The target is a bacterial DUF86 domain-containing protein: MINKTLIKDRLVLLDNYLDALRSLASLPKNAFMSDKRNAAATESFLRRSLEAIFDIGRHILAKSGRMDMAAEYKAIAKGLEDIGVVDTALSEKLVQMAGYRNRLVHMYGIISDEELYDIITTELGDIREFIAAIKEYIN

The starting antibody Fv, with its heavy (H:) and light (L:) chains each numbered sequentially: VH: DVQLQESGPSLVKPSQTLSLTCSVTGDSITNDRWSWIRKFPGNRLEYMGYVDTNGNTYYNPSLKSRISITRDTSKNQYYLDLNSVTTEDTATYYCANYDMEYWGQGTLVTVSA VL: DIVLTQSPATLSVTPGNSVSLSCRASQSVKVWVHWYQQKSHESPRLLIKAASRLQSGIPSRFSGSGSGTDFTLSINSVETEDFGMYFCQQAKNYNRTFGGGTKLEIK

Folding the sequences together gives this model.
């Protein structure tokens, strides 16, 4: 059966990463760009957030008898939609997140500091929507 | 507890813009997606659209470009504007969160000359 | 648009009997149908999410089933407080259309 304690522990981590990302996003663009440590921290927290998201998704699919959709991140997004965890709108956002995670893992200039700033100032709500969907599902 | 309340005029003339406010207490509007729904005479419900946690909007195609949903995170409010109204827009208007766990009490808006 | 057809339009029942309300979608919505109750002069009340997930505070005599295009709300042993309007809604896509409703009334 679904391990609710494991999922809740992962959601606490995700909330913590989200708070750190919000703090970085609160910086004016000039301040963010002036210190390379801001981009490095953003990259780390964003990557960890995406890994936690897909770890939660994989666990739910495995315990729901859908291991056939747990092999890659894009399949996880669609599988969660199929079983009623996330709607189509959020599923499409998760597919985009899978793309970001792949780019973050394969470094060396794939995502610029400016793109990192754009992501955390315009897209963090997607992470919040995922957290809300999981909390509702395991309730 | 999260609570929602609609406010705005109860009477709007044809061709004008219907403007409503939803005031949210008990949580920040940045933590959820927020919807407008209306109920016509005869008990027909219509989903009008929502604003997501990033501020992006998604509208019922039947309302085309007449509808605008906006929010003011500093006031913890979100808004409905419906342009060029006709008598067919007479309905009870509800605000609700996206999951529709929390609803306002509804406000009747009559469109009449 | 995904059209939801609810049947019957009106269902008369004696308290204590069980009923089933039907919602049919014009195309597959997977499990993404929600059910609402609306009593006179009240706001709608969410009963069931995603076909079968009973919401907190909703009596266990309510249950939901279905996937794809055919969905059912069941009420076992209807109580007098259950009379009113019932709506299904698809939430598969952002244009979250409602069915036309079923009125549950005393026989």
């Amino acid at each position: 059966m679904i391990n609710k304690t494991l999922i809740k522990d992962r959601l606490v981590l995700l909330d913590n990463y989200l708070d750190a990302l919000r703090s970085l996003a609160s910086l004016p663009k000039n301040a963010f760009m002036s210190d390379k440590r801001n981009a490095a921290a953003t990259e780390s927290f964003l990557r960890r957030s995406l890994e936690a998201i897909f770890d939660i998704g994989r666990h739910i699919l495995a315990k729901s008898g859908r291991m056939d959709m747990a092999a890659e991140y894009k399949a996880i997004a669609k599988g969660l939609e199929d079983i009623g965890v996330v709607d189509t709108a959020l599923s499409e956002k998760l597919v985009q997140m899978a793309g970001y995670r792949n780019r973050l893992v394969h470094m060396y200039g794939i995502i610029s500091d400016e793109e990192l700033y754009d992501i955390i100032t315009t897209e963090l709500g997607d992470i919040r929507e995922f957290i809300a969907a999981i909390k509702e599902y395991i309730n | 507890d999260v609570q929602l309340q609609e406010s705005g005029p109860s009477l709007v003339k044809p061709s004008q813009t219907l403007s409503l406010t939803c005031s949210v207490t008990g949580d920040s509007i940045t933590n959820d997606r927020w919807s407008w729904i209306r109920k016509f005479p005869g008990n027909r419900l219509e989903y009008m659209g929502y604003v997501d946690t990033n501020g992006n909007t998604y509208y019922n195609p039947s309302l085309k470009s007449r509808i605008s949903i906006t929010r003011d995170t500093s006031k913890n409010q979100y808004y409905l504007d419906l342009n060029s109204v006709t008598t067919e827009d007479t309905a009870t208007y509800y605000c609700a969160n996206y999951d529709m766990e929390y609803w306002g009490q509804g406000t009747l808006v009559t469109v009449s000359a | 648009d995904i059209v939801l057809t609810q049947s019957p339009a009106t269902l008369s029942v004696t308290p204590g009997n069980s009923v089933s309300l039907s919602c049919r979608a014009s195309q597959s919505v997977k499990v993404w149908v929600h059910w609402y109750q609306q009593k006179s002069h009240e706001s709608p009340r969410l009963l069931i999410k995603a076909a079968s997930r009973l919401q907190s505070g909703i009596p266990s005599r309510f249950s939901g089933s279905g996937s794809g295009t055919d969905f059912t709300l069941s009420i076992n042993s209807v109580e007098t407080e259950d009379f009113g309007m019932y709506f299904c809604q698809q939430a598969k896509n952002y244009n979250r259309t409602f069915g036309g409703g079923t009125k549950l009334e005393i026989k």

All structures and outcomes here are computed rather than measured, and real binding may differ.

Is the H:T53A/L:W32Q variant worse at binding than the starting design? No, it is predicted to be better, and it becomes the template for the next step. In CDR-L1, L:Trp32 lay across the target's Gly84–Asp87 loop. Glutamine covers less, but keeps the hydrogen bond to the target's Glu81 backbone and adds one to the Val86 backbone, which may suit this loop. In CDR-H2, H:Ala53 gives up threonine's side-chain hydrogen bonds yet still rests against target Gly125 and Glu129. Either substitution could explain the gain.

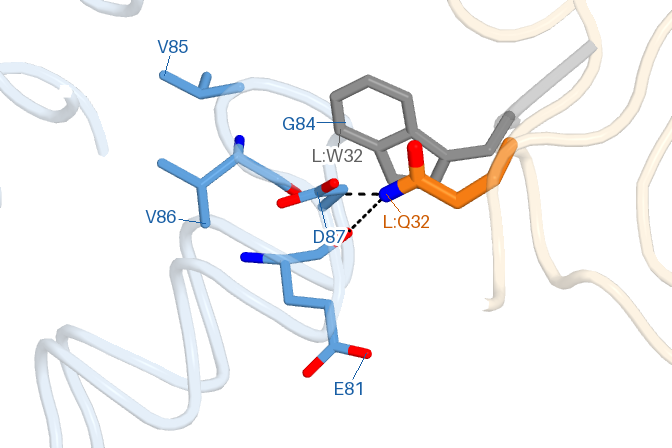
L:W32Q beside target Glu81 and Gly84–Asp87, with the old side chain gray, the new one orange and the target blue. Here and below, any dashes link polar atoms that lie close in one sampled model; the text counts only contacts that most of the models share.

Would I regret ordering L:K92H? No, predicted binding improves, and the template takes it on. This CDR-L3 lysine has already lost its salt bridge to target Glu81 in the previous step. Histidine keeps the backbone hydrogen bond to target Thr88 and adds no contact, so the contacts leave the gain unexplained.

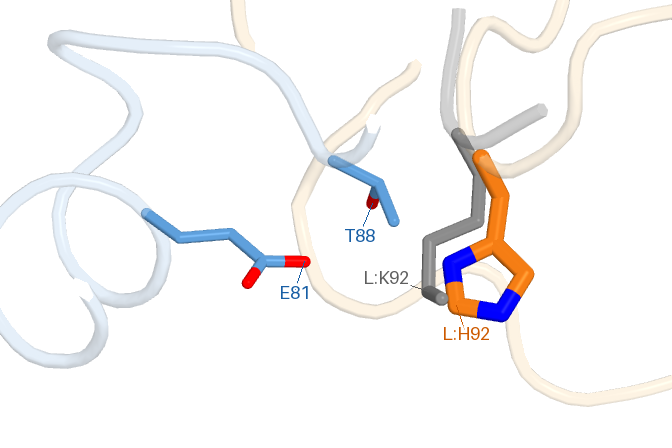
L:K92H near target Glu81 and Thr88.

Does L:Q32N/L:R53K bind better or worse than the template? Far worse, by prediction, with no reliable placement on the target. In CDR-L2, L:Arg53 hydrogen-bonds to the target's Gly84 backbone, pairs with Glu136 and lies against Tyr137. Lysine keeps the charge but lacks arginine's flat, multi-donor tip, while the shorter L:Asn32 may not reach the target's loop. Either change could be responsible.

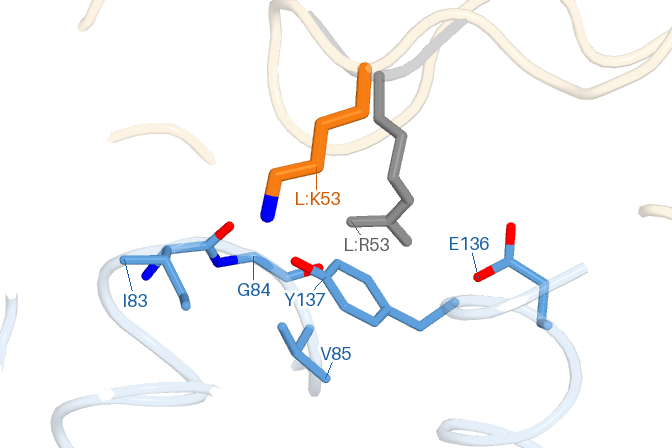
L:R53K laid onto the template's pose, near target Gly84, Glu136 and Tyr137.

Is it true that H:D32Y/H:Y50F/L:R53Y/L:S56I would impair recognition? True, the prediction is much poorer and yields no trustworthy complex. In the template, H:Asp32 and H:Tyr50 only graze the target, and L:Ser56 has no consistent contact. That casts suspicion on L:Tyr53, which cannot form a salt bridge with target Glu136, though the others could disturb the binder's loops.

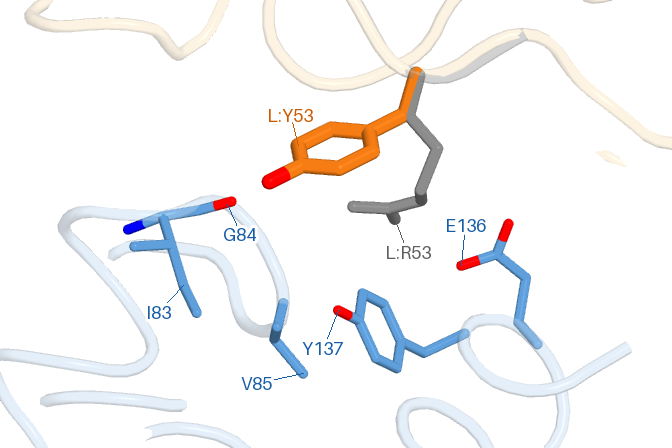
L:R53Y superimposed on the template's pose, near target Gly84, Glu136 and Tyr137.

What does H:N54R/L:V31H do to binding? It greatly weakens predicted binding, leaving the docking uncertain. In CDR-H2, H:Asn54 sits against target Glu123 and Gly125, hydrogen-bonding to the Gly125 backbone and to Asp126. Arginine may be too long for that niche despite the acids nearby. Histidine may also crowd the target's Glu81–Gly84 stretch, which L:Val31 skims.

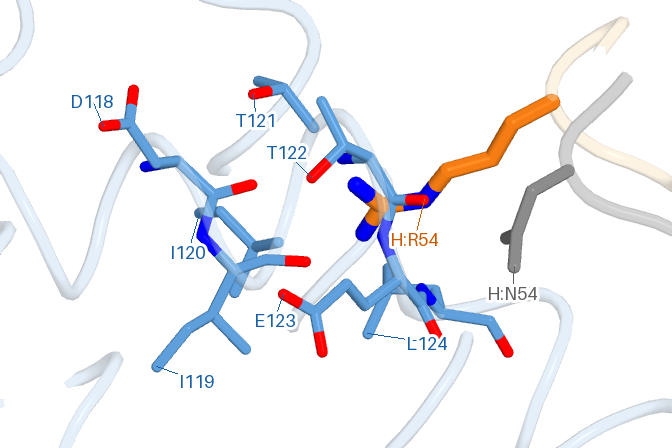
H:N54R placed in the template's pose, beside target Asp118–Leu124.

Is H:A53R/H:Y98R/L:Q55H/L:Y94N a poorer binder than the template? Yes, it is predicted to be worse. H:Arg53 gains a salt bridge with target Glu129, but H:Asp52 loses its own with target Lys93. In CDR-H3, replacing H:Tyr98 removes a hydrogen bond and packing with target Asp87, and the arginine finds no lasting partner. The light-chain substitutions alter only marginal contacts. The losses seem to outweigh the new charge pair.

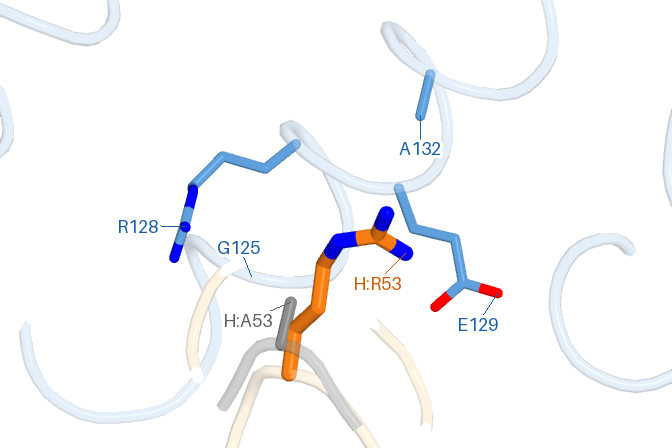
H:A53R among target Gly125, Arg128, Glu129 and Ala132.

Is L:R53E/L:Y94I an order I would regret? Probably; predicted binding falls sharply and no convincing complex emerges. L:Tyr94 has no stable target contact in this template, so the likelier cause is the charge reversal at L:53, which would turn attraction to target Glu136 into repulsion.

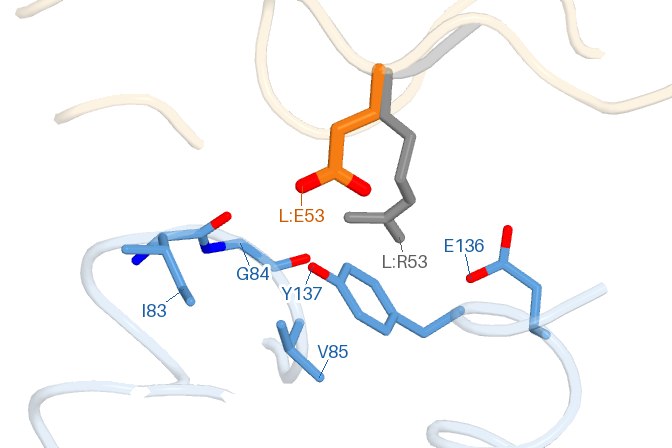
L:R53E overlaid on the template's pose, near target Gly84, Glu136 and Tyr137.

If I order H:Y98G/L:Q55M, should I expect better or worse binding? Better, according to the prediction, and both substitutions enter the template. In CDR-L2, methionine settles against target Glu136, which L:Gln55 only brushed. H:Gly98 surrenders tyrosine's contacts with target Asp87, but L:Arg96 now forms a salt bridge there. Removing the ring may give that arginine room, although neither substitution is tested alone.

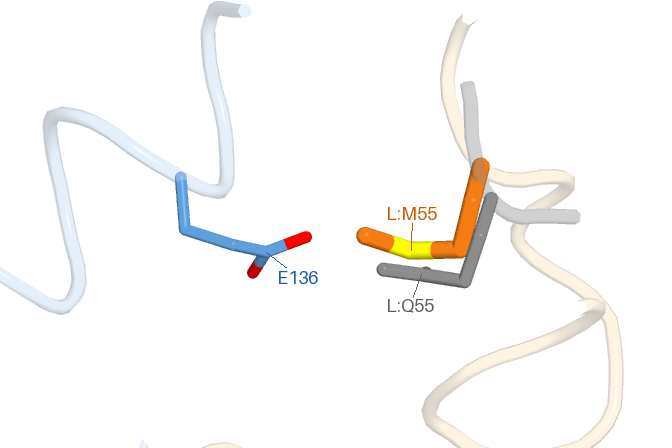
L:Q55M beside target Glu136.

Would H:D52E/H:N54L/H:D99E/L:R53A impair recognition? Yes, severely in the prediction, which cannot place the binder with confidence. L:Ala53 cannot reproduce arginine's contacts, and H:Leu54 has no polar group for target Gly125 and Asp126. The glutamates lengthen acidic side chains already close to target Glu129 and Glu136. The blame cannot be divided among them.

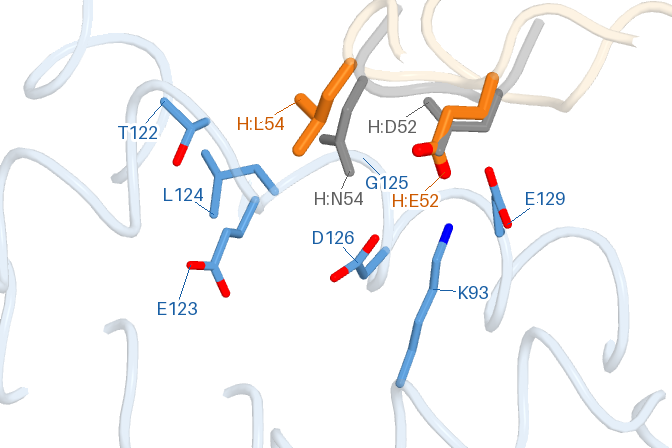
H:N54L/H:D52E laid onto the template's pose, near target Lys93, Gly125, Asp126 and Glu129.

How does H:N56K/H:D99S/H:E101R/L:N93G affect binding? It strengthens predicted binding and becomes the template. The CDR-H3 substitutions remove H:Asp99 and H:Glu101 from the vicinity of target Glu136, plausibly easing repulsion. In CDR-L3, L:Gly93 makes a backbone hydrogen bond to target Thr88 that asparagine lacked, and neighboring L:Tyr94 now meets target Glu92. H:Lys56 has no regular partner, and L:Lys30 loses its salt bridge to target Glu81. The credit belongs to the set.

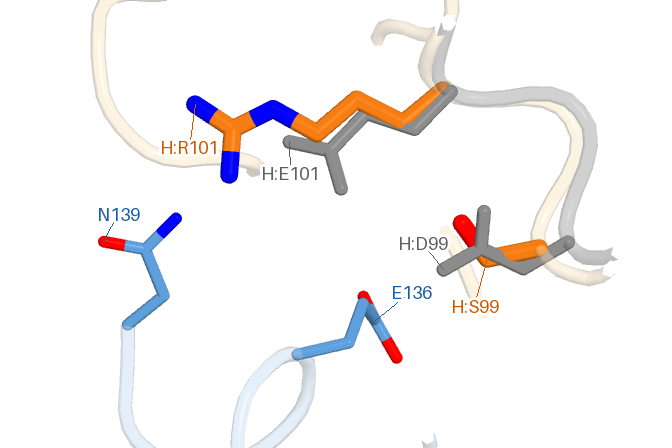
H:E101R/H:D99S near target Glu136 and Asn139.

Is H:R101E/L:Q32W/L:M55Q/L:G93N worse at binding than the template? Yes, predicted binding declines when these starting residues return. L:Trp32 covers the target's loop again but misses the Val86 backbone hydrogen bond. L:Asn93 loses the bond to target Thr88, while L:Gln55 and H:Glu101 fall out of contact. L:Lys30 and L:Lys49 recover salt bridges to target Glu81 and Glu136, apparently without making up the difference.

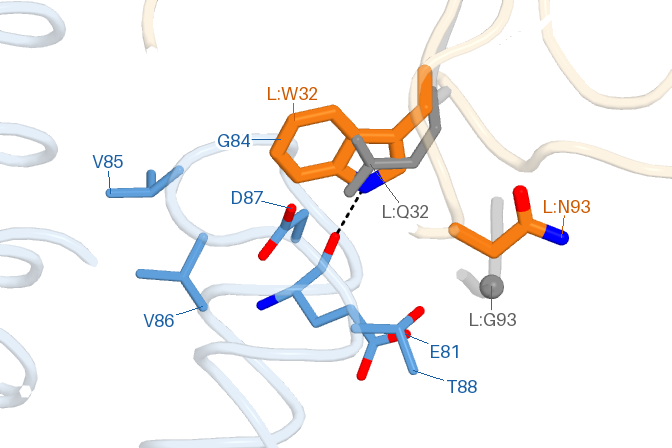
L:Q32W/L:G93N along target Glu81 and Gly84–Thr88.

Would I regret choosing H:N31Q/H:D52S/H:N54H/L:Q32H? Probably; modelled binding gets much worse. H:Ser52 loses the salt bridge to target Lys93. H:His54 still bonds to target Asp126 but not to the Gly125 backbone, and L:His32 keeps the bond to target Glu81 but loses Val86. H:Gln31 stays peripheral. The histidines seem to be incomplete stand-ins for the amides, though the lost salt bridge could matter as much.

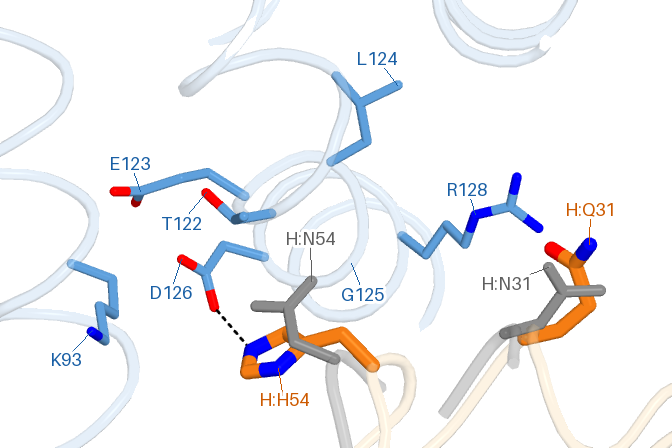
H:N54H/H:N31Q near target Lys93, Gly125, Asp126 and Arg128.

Does L:K49H/L:M55V bind better or worse? Neither, the prediction is about the same, and the template stays. Framework residue L:Lys49 and CDR-L2 residue L:Met55 both press against target Glu136, whereas their replacements only brush it. Close packing from these positions therefore appears dispensable.

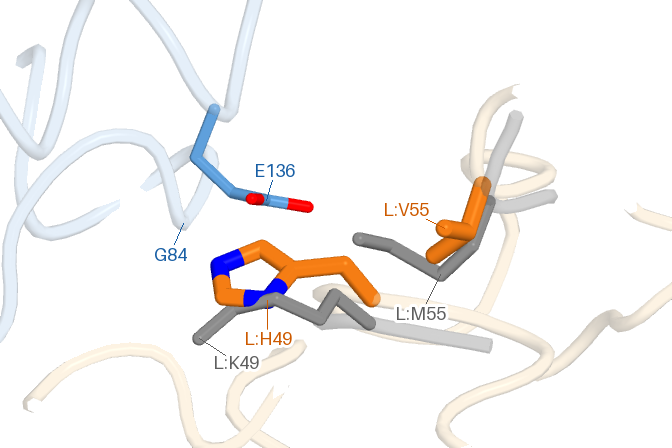
L:K49H/L:M55V near target Gly84 and Glu136.

Is it true that H:G98Q/L:H92R would impair recognition? Not true; predicted recognition holds steady, and the template is kept. H:Gln98 makes only glancing contact with target Leu90, Glu129, Ala132 and Ala133. L:Arg92, like the histidine in this template, just reaches target Thr88. Neither adds a hydrogen bond or salt bridge, which may explain the lack of change.

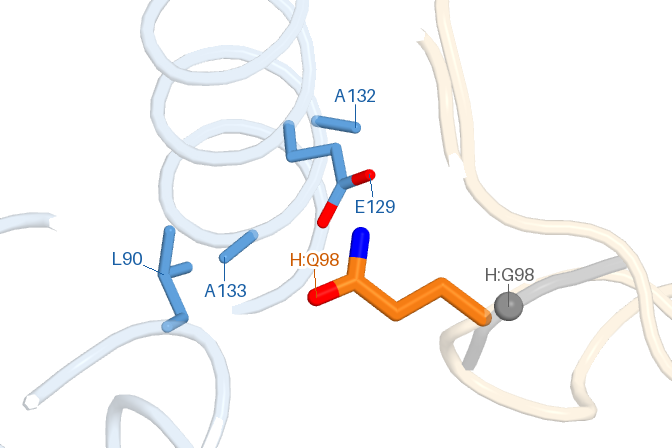
H:G98Q near target Leu90, Glu129, Ala132 and Ala133.

The best design carries H:T53A/H:N56K/H:Y98G/H:D99S/H:E101R and L:W32Q/L:Q55M/L:K92H/L:N93G. It has a confidently modelled interface and is predicted to bind far better than the starting design.

Its sequence: VH: DVQLQESGPSLVKPSQTLSLTCSVTGDSITNDRWSWIRKFPGNRLEYMGYVDANGKTYYNPSLKSRISITRDTSKNQYYLDLNSVTTEDTATYYCANGSMRYWGQGTLVTVSA VL: DIVLTQSPATLSVTPGNSVSLSCRASQSVKVQVHWYQQKSHESPRLLIKAASRLMSGIPSRFSGSGSGTDFTLSINSVETEDFGMYFCQQAHGYNRTFGGGTKLEIK

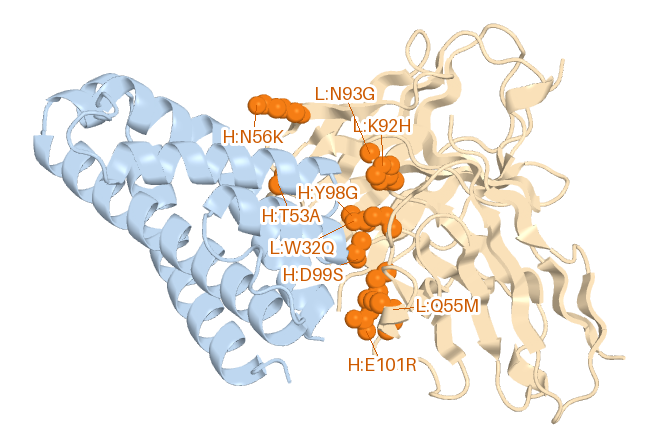
The whole final complex, with the target pale blue, the binder pale orange and side chains that differ from the start as orange spheres.

The predictions favor a binder that meets this largely acidic surface with well-placed positive charges and hydrogen bonds to the target's backbone. L:Arg53 spans target Gly84, Glu136 and Tyr137. H:Arg33 pairs with target Asp87 and Glu129, L:Arg96 with Asp87, and L:Lys30 with Asp82, while H:Asp52 answers the target's Lys93. Amides suit L:32, facing the target's Glu81 and Val86 backbone, and H:54, facing Gly125 and Asp126, but length seems to matter: the favored designs have glutamine at the former and asparagine at the latter. They also have alanine at H:53, glycine at L:93, glycine or glutamine at H:98, and no acid at H:99 or H:101.

The predictions argue against replacing L:Arg53 or H:Asn54. Every variant that does so fares far worse, although each carries other substitutions too. They also discourage placing acids near target Glu136, or gaining a new salt bridge at the expense of established contacts.